Scientist: The target is the transcriptional regulator MraZ from Halalkalibacterium halodurans: MFMGEYRHNVDEKGRMIIPAKFREELGETFVVTRGLDRCLFVYPQVEWKKLEESLKNLPFTKKDARAFTRFFFSGATECELDKQGRVNIASPLREFAQLKKECVVIGVSNRVEIWSKELWEEYFAESEESFSEIAENIVDFDL

The starting binder is a nanobody: QVQLVESGGGLVQPGRSLRLSCAASGYPFILASLAWYRQAPGKQRELVASISDNGSTNYADSVKGRFTISRDNGKNTVYLQMNSLKPEDTAVYYCNVLFRSYWGQGTQVTVSS

Folding the sequences together gives this model.
Amino acid sequence: MFMGEYRHNVDEKGRMIIPAKFREELGETFVVTRGLDRCLFVYPQVEWKKLEESLKNLPFTKKDARAFTRFFFSGATECELDKQGRVNIASPLREFAQLKKECVVIGVSNRVEIWSKELWEEYFAESEESFSEIAENIVDFDL
Amino acid sequence: QVQLVESGGGLVQPGRSLRLSCAASGYPFILASLAWYRQAPGKQRELVASISDNGSTNYADSVKGRFTISRDNGKNTVYLQMNSLKPEDTAVYYCNVLFRSYWGQGTQVTVSS
């Protein structure tokens, strides 16, 4: 199970340190793909195979589900750690997730997510503002 | 626009069961990790259960063995089966996309004689 938040930089060649606490469970080879909300999803091979199986059982009657599944799998790349514990993130994935230098790496149970610092902070600020608005407007919340 | 709509709350006696539902729209549900949180009066919101995109689950210690989270990707719905309810389970229950800012409005569960 992946937990925690870590901060690492991606270098100009697209390499980034994977937090040491994630490396054993992630394994030597793993899958990186386009994630939700402009982040990258990183799966151990075992978790990736489970996801593939769960997606095969979806009804194909939903256009949005089929289109998003194609988007998700077509962006998937098998990656490996180098001797220093770095992953090379291909340019199309870095462009998708807007990875320039500072990144936030988080554990999300069965996967790791890689965010640009800027996008992560936007989500955090938005969450805090939304939570404050809910607390301040409890009467309106009871619609 | 992302919408999460909880339902299934109510007033029940201790020892009984309830099943909560959360219908999601406007978000790619099949790749989302979903969670149930609860907030009792005067308490901080706490995680109750989560379910990953491939079906892996986690539970708070206080609900293990009594609550079951599940998902139906065909209906874009996540469920919380709550068995052996106790007065301590009284709270507003919220559906959430895990580690995101998308929250439902909540459904009240009251366990009282």

How does it sit?

Colleague: All structures and binding outcomes here are computed, and none has been measured. With each chain numbered sequentially, the binder's CDR1 loop lies on a hydrophobic patch including target Leu36, Phe68 and Phe72. CDR2 makes polar contacts with target Glu47, Asn110 and Arg111, while Arg100 in CDR3 forms salt bridges to target Asp37 and Glu113. This is our initial parent sequence, the running best against which each mutant is compared.

Scientist: What do the binder mutations P28F, N54F and S101G do together?

Colleague: Pro28 rests on target Leu36 and Phe68, Asn54 hydrogen-bonds to target Glu47 and Asn110, and Ser101 touches target Ser127. Predicted binding is far weaker. No reliable pose emerges, and the blame cannot be divided among the three.

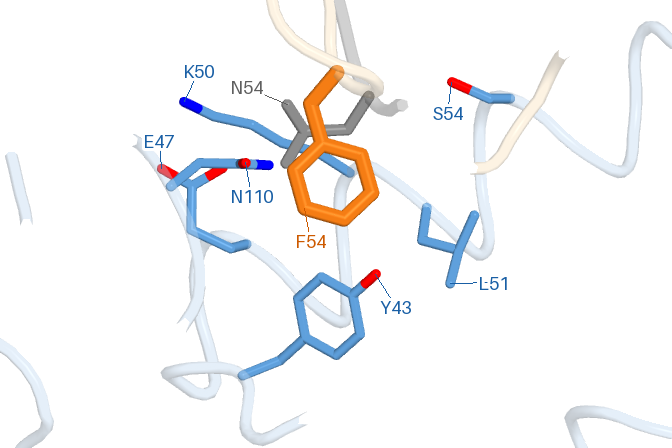
N54F near target Glu47, Lys50 and Asn110, with the old side chain gray, the new one orange and target residues blue. Dashes in these pictures mark polar contacts in a single prediction; only those that persist from model to model count as bonds in the text.

Scientist: And N54D?

Colleague: Besides its hydrogen bonds, Asn54 leans on target Lys50 and Leu51. Computed binding goes down sharply, leaving the pose uncertain. Aspartate lacks the amide's hydrogen-bond donor and probably repels target Glu47.

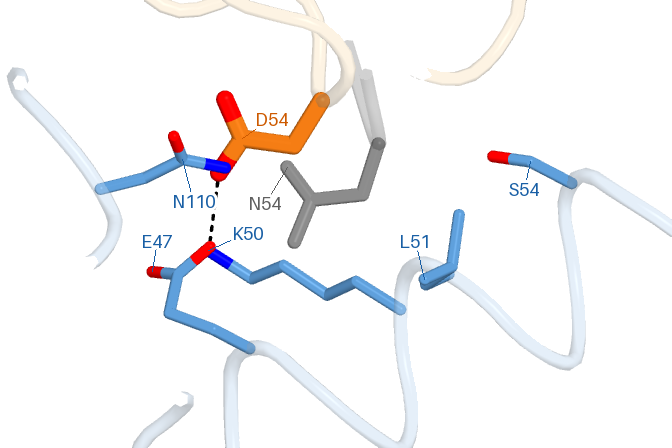
N54D beside target Glu47, Lys50 and Asn110.

Scientist: What about Y27F with A32F?

Colleague: Tyr27 lies on target Leu36 and hydrogen-bonds to target Asp37, while Ala32 grazes that leucine. The pair is predicted to be very harmful, with no dependable pose. The missing hydroxyl or crowding by the ring at 32 could be responsible.

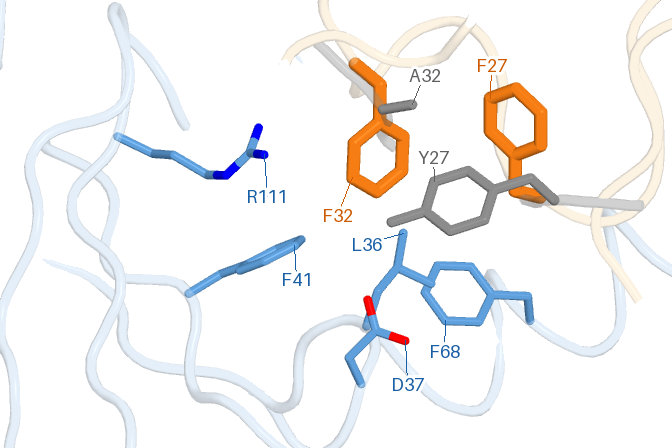
A32F and Y27F near target Leu36, Asp37 and Phe68.

Scientist: D53E with F99L?

Colleague: Asp53 forms a salt bridge to target Arg111 and hydrogen-bonds to target Tyr43 and Asn110. Phe99 contacts target Val108. Predicted binding is weaker, and the placement is unclear. Glutamate may overreach its partners, or leucine may cover less surface than the ring.

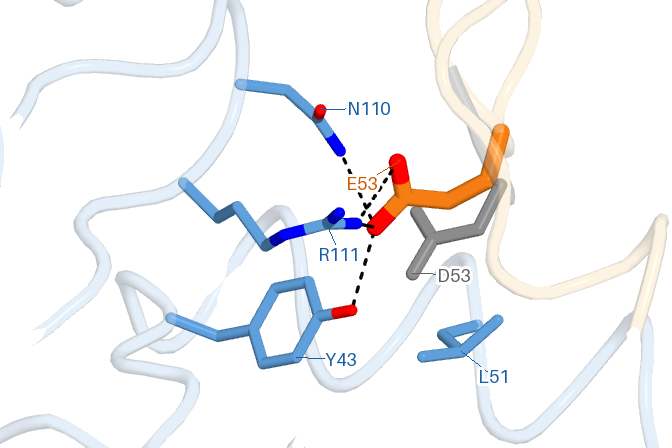
D53E among target Tyr43, Asn110 and Arg111.

Scientist: What does N54F do alone?

Colleague: It replaces the amide bonded to target Glu47 and Asn110. Computed binding falls steeply, without a trustworthy pose. Since both aspartate and phenylalanine fare badly, this position probably needs a hydrogen-bond donor.

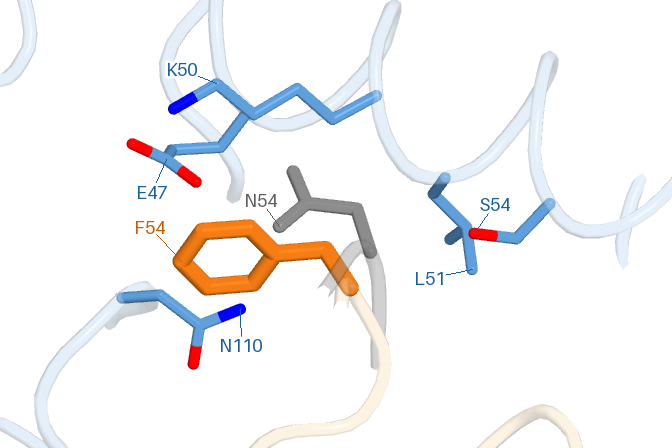
N54F beside target Glu47, Leu51 and Asn110.

Scientist: How about S52L with F99Y?

Colleague: Ser52 touches target Asn110, and Phe99 target Val108. The pair is predicted to be helpful and joins the parent sequence. Leu52 spans target Ser109 and Asn110, while Tyr99 keeps its ring contact and hydrogen-bonds to target Ser109. Either gain may outweigh the lost bond between binder Leu31's backbone and target Arg111.

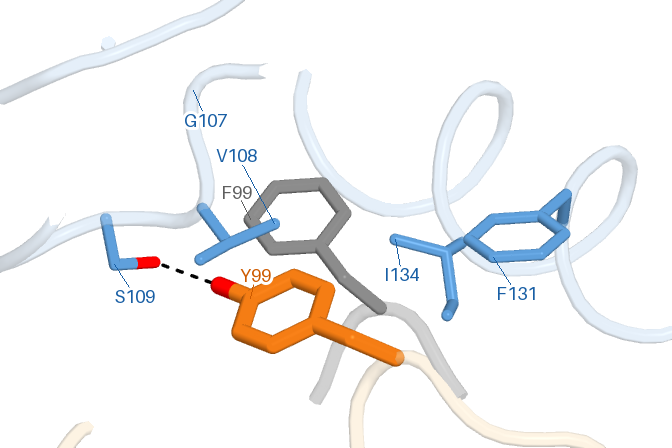
F99Y near target Val108, Ser109 and Phe131.

Scientist: And A32I?

Colleague: Ala32 only brushes target Leu36. Predicted binding is far stronger, so the mutation is kept. Ile32 has no persistent target contact, but the pose shifts: binder Val2 reaches target Leu36, and binder Tyr27 trades target Asp37 for target Gly35 and the backbone of target Arg34. Direct contact cannot explain the gain; perhaps isoleucine supports the loop from within.

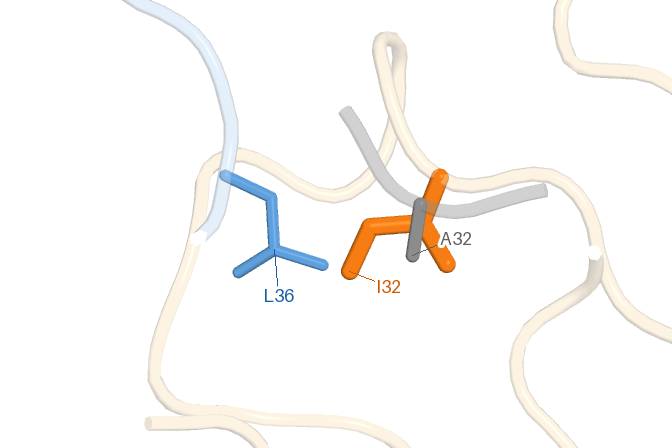
A32I near target Leu36.

Scientist: What about I30L, S101V and Y102I?

Colleague: Ile30 now sits against target Leu55, Phe68 and Phe72. Ser101 hydrogen-bonds to target Ser127, and Tyr102 to target Asp37. Computed binding goes up, and all three carry forward. Leu30 meets target Ser54 and Leu55. Val101 contacts target Phe124 and Ser127, and its backbone bonds to target Tyr123, which Ile102 merely skims. Binder Tyr27 also returns to target Asp37. Valine's nonpolar packing may help, but no mutation is isolated.

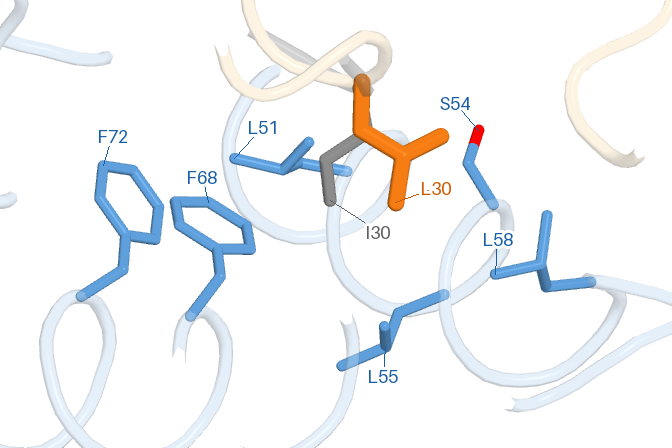
I30L near target Ser54, Leu55 and Phe68.

Scientist: Y27W, L98V and V101F?

Colleague: Tyr27 bonds to target Asp37, Leu98 touches target Ile138, and Val101 lies against target Phe124. This combination is predicted to be very harmful. The pose moves, Trp27 lacks the hydrogen bond, Val98 loses steady contact, and Phe101 leaves target Phe124 while reaching target Phe131. The larger rings may displace the binder.

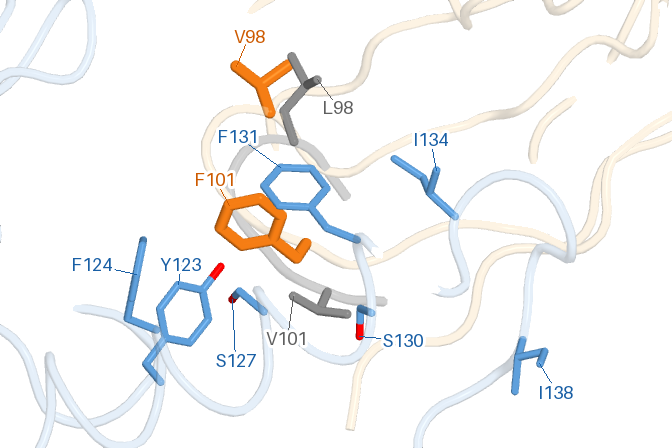
V101F and L98V near target Tyr123, Phe124, Phe131 and Ile138.

Scientist: What happens with L52S, N54G and Y99F?

Colleague: Leu52 covers target Ser109 and Asn110, and Asn54 bonds to target Glu47. Tyr99 bonds to target Ser109 and now contacts target Val108, Phe131, Ala135 and Ile138. Predicted binding is much weaker. Both hydrogen bonds vanish, Ser52 touches only target Asn110, and Phe99 packs only against target Val108. These losses probably outweigh its new backbone bond to target Tyr123.

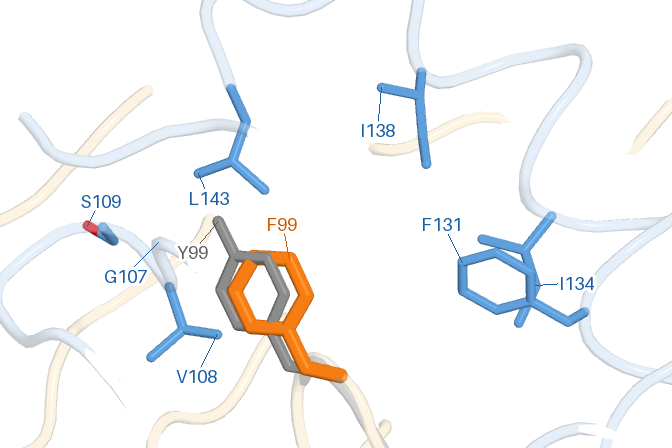
Y99F near target Val108, Ser109, Phe131 and Ile138.

Scientist: And L31I, L98Y and Y99F?

Colleague: Leu31 nestles among target Leu36, Phe41, Leu51, Phe68 and Phe72. Leu98 and Tyr99 share target Ile138, and the tyrosine bonds to target Ser109. Computed binding goes down. Ile31 retains most contacts, but Tyr98 has no lasting partner, and Phe99 loses the hydrogen bond and helix packing, so the CDR3 changes seem the likelier cause.

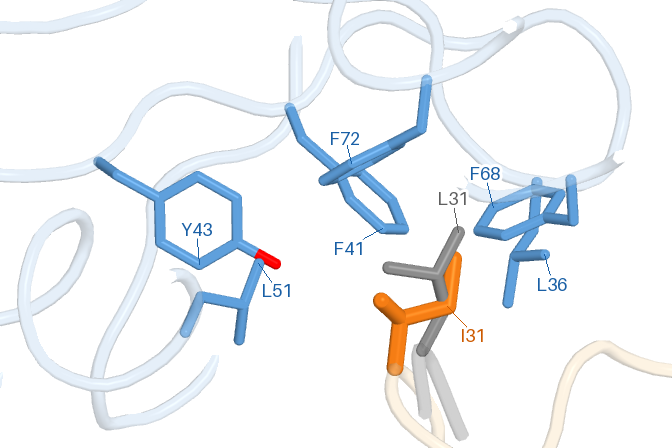
L31I among target Leu36, Phe41, Phe68 and Phe72.

Scientist: What about L31I by itself?

Colleague: Leu31 fills that pocket, with its backbone bonded to target Arg111. The mutation is predicted to be harmless but brings no clear gain, so the parent sequence stays. Ile31 keeps the same contacts, which suggests the preceding loss involves position 98 or 99.

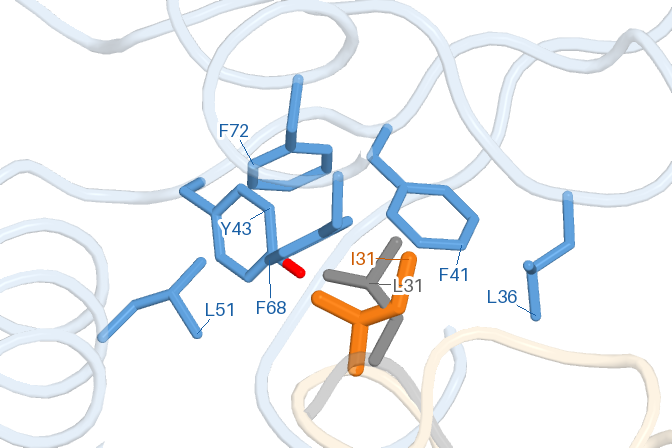
L31I near target Phe41, Leu51, Phe68 and Phe72.

Scientist: Y59Q with L98P?

Colleague: Tyr59 lightly touches target Phe141, and Leu98 rests on target Ile138. Predicted binding is far weaker. In a shifted pose, Gln59 has no stable contact, Pro98 meets target Phe141, and binder Tyr27 leaves target Asp37. Proline may distort the base of CDR3, though its effect is not isolated.

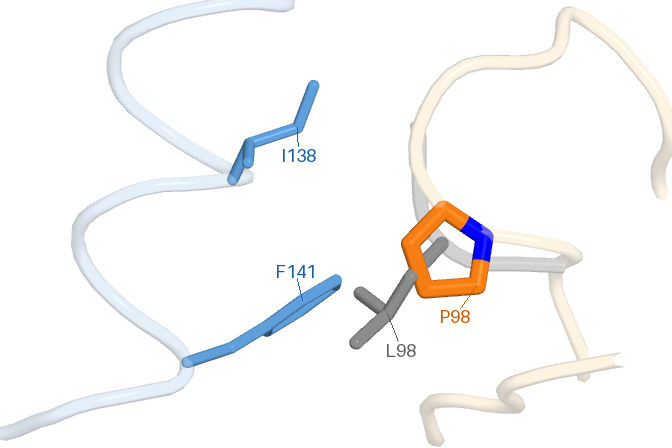
L98P near target Ile138 and Phe141.

Scientist: How about D53G with Y59E?

Colleague: Asp53 engages target Asn110 and Arg111, while Tyr59 skims target Phe141. Computed binding drops heavily, and no pose is convincing. Glycine cannot form the salt bridge, a plausible cause, although the new glutamate may contribute.

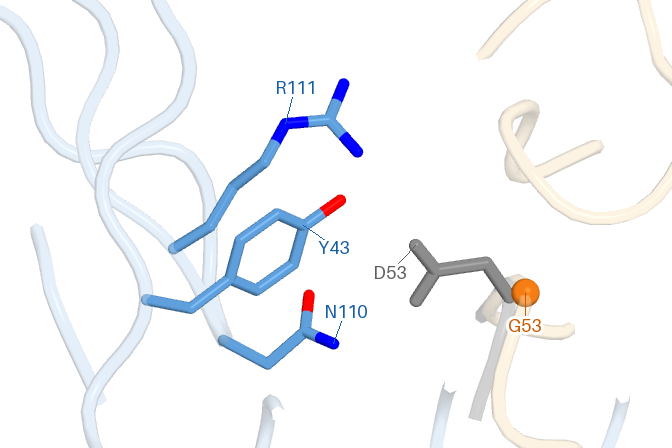
D53G laid onto the parent sequence's pose, near target Tyr43, Asn110 and Arg111.

Scientist: N54E, Y59N and Y99T?

Colleague: Asn54 bonds to target Glu47, Tyr59 grazes target Phe141, and Tyr99 links the target strand at Val108 to the helix at Phe131. Together these are predicted to be very harmful, with the pose unresolved. Charge repulsion at 54 and loss of the ring at 99 are both plausible reasons.

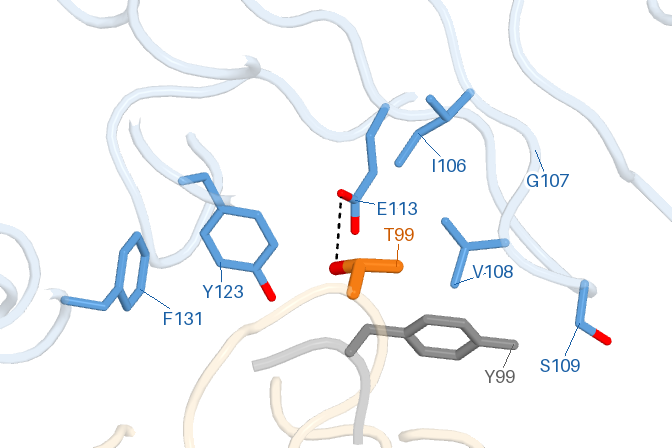
Y99T near target Val108, Ser109 and Phe131.

Scientist: What do L31K and L52W do?

Colleague: Leu31 occupies the hydrophobic pocket, and Leu52 lies over target Ser109 and Asn110. Predicted binding is much weaker, with no reliable placement. Burying lysine's charge is probably costly, and tryptophan may be too bulky.

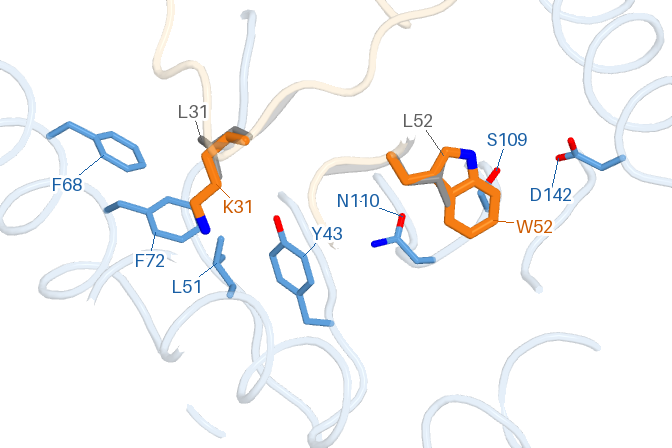
L31K and L52W laid onto the parent sequence's pose, near target Phe68, Phe72, Ser109 and Asn110.

Scientist: P28I with D53Y?

Colleague: Pro28 contacts target Leu36 and Phe68, and Asp53 pairs with target Arg111. Computed binding goes down greatly, and the pose is in doubt. Tyrosine removes the charge, while losing proline may loosen CDR1.

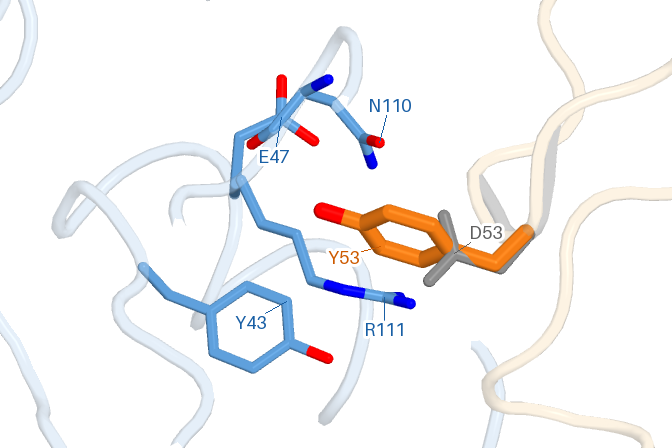
D53Y laid onto the parent sequence's pose, near target Tyr43, Asn110 and Arg111.

Scientist: And D53Q?

Colleague: Asp53 has its hydrogen bond to target Asn110 and salt bridge to target Arg111. This mutation alone is predicted to be very harmful, yielding no credible pose. Glutamine is neutral and longer. Given the earlier mutant containing glutamate, both charge and length may matter.

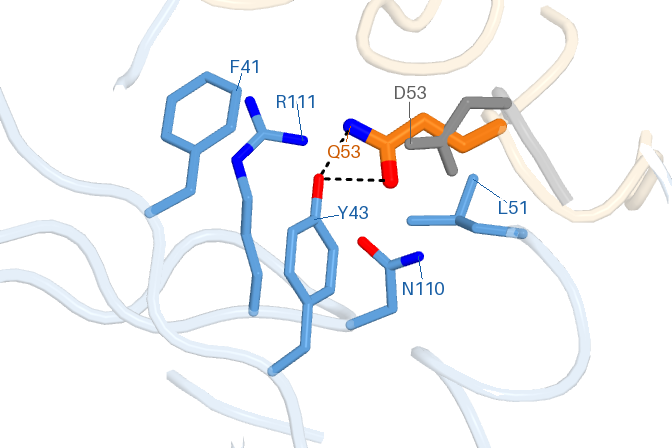
D53Q among target Tyr43, Asn110 and Arg111.

Scientist: Which design is best overall?

Colleague: It carries I30L, A32I, S52L, F99Y, S101V and Y102I, with a confidently modelled interface and far stronger predicted binding than the start: QVQLVESGGGLVQPGRSLRLSCAASGYPFLLISLAWYRQAPGKQRELVASILDNGSTNYADSVKGRFTISRDNGKNTVYLQMNSLKPEDTAVYYCNVLYRVIWGQGTQVTVSS

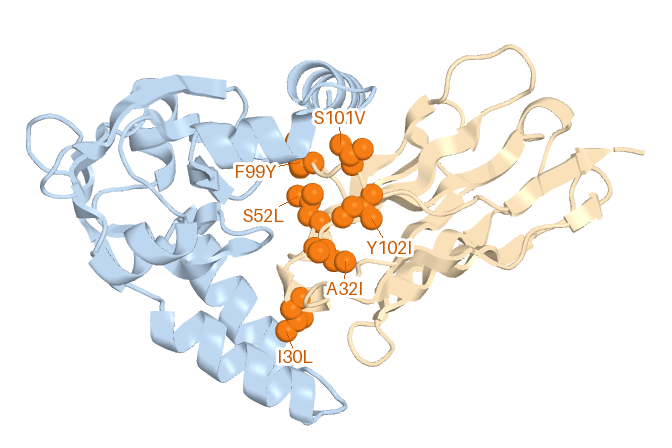
The final complex, with the target pale blue, the binder pale orange and side chains that differ from the start as orange spheres.

Scientist: What does this target want from a binder?

Colleague: The predictions favor hydrophobic packing around precise polar contacts. In CDR2, that means a short acid at 53 for target Arg111 and asparagine at 54 for target Glu47. In CDR1, leucine or isoleucine at 31 fills the aromatic pocket, Tyr27 bonds to target Asp37, and Ile32 helps, apparently indirectly.

Binder Leu30, Leu52, Leu98, Tyr99 and Val101 supply further packing, with the tyrosine hydroxyl reaching target Ser109, though their support comes only from combined mutations. Binder Arg100 bridges target Asp37 and Glu113, and framework Leu47 covers target Ile138 and Phe141, but neither is varied.

The predictions argue most clearly against neutralizing binder position 53 or putting an acid or aromatic ring at 54. More tentatively, they disfavor charge at 31, proline at 98, replacing Tyr99, and larger rings at 27, 32, 52 or 101.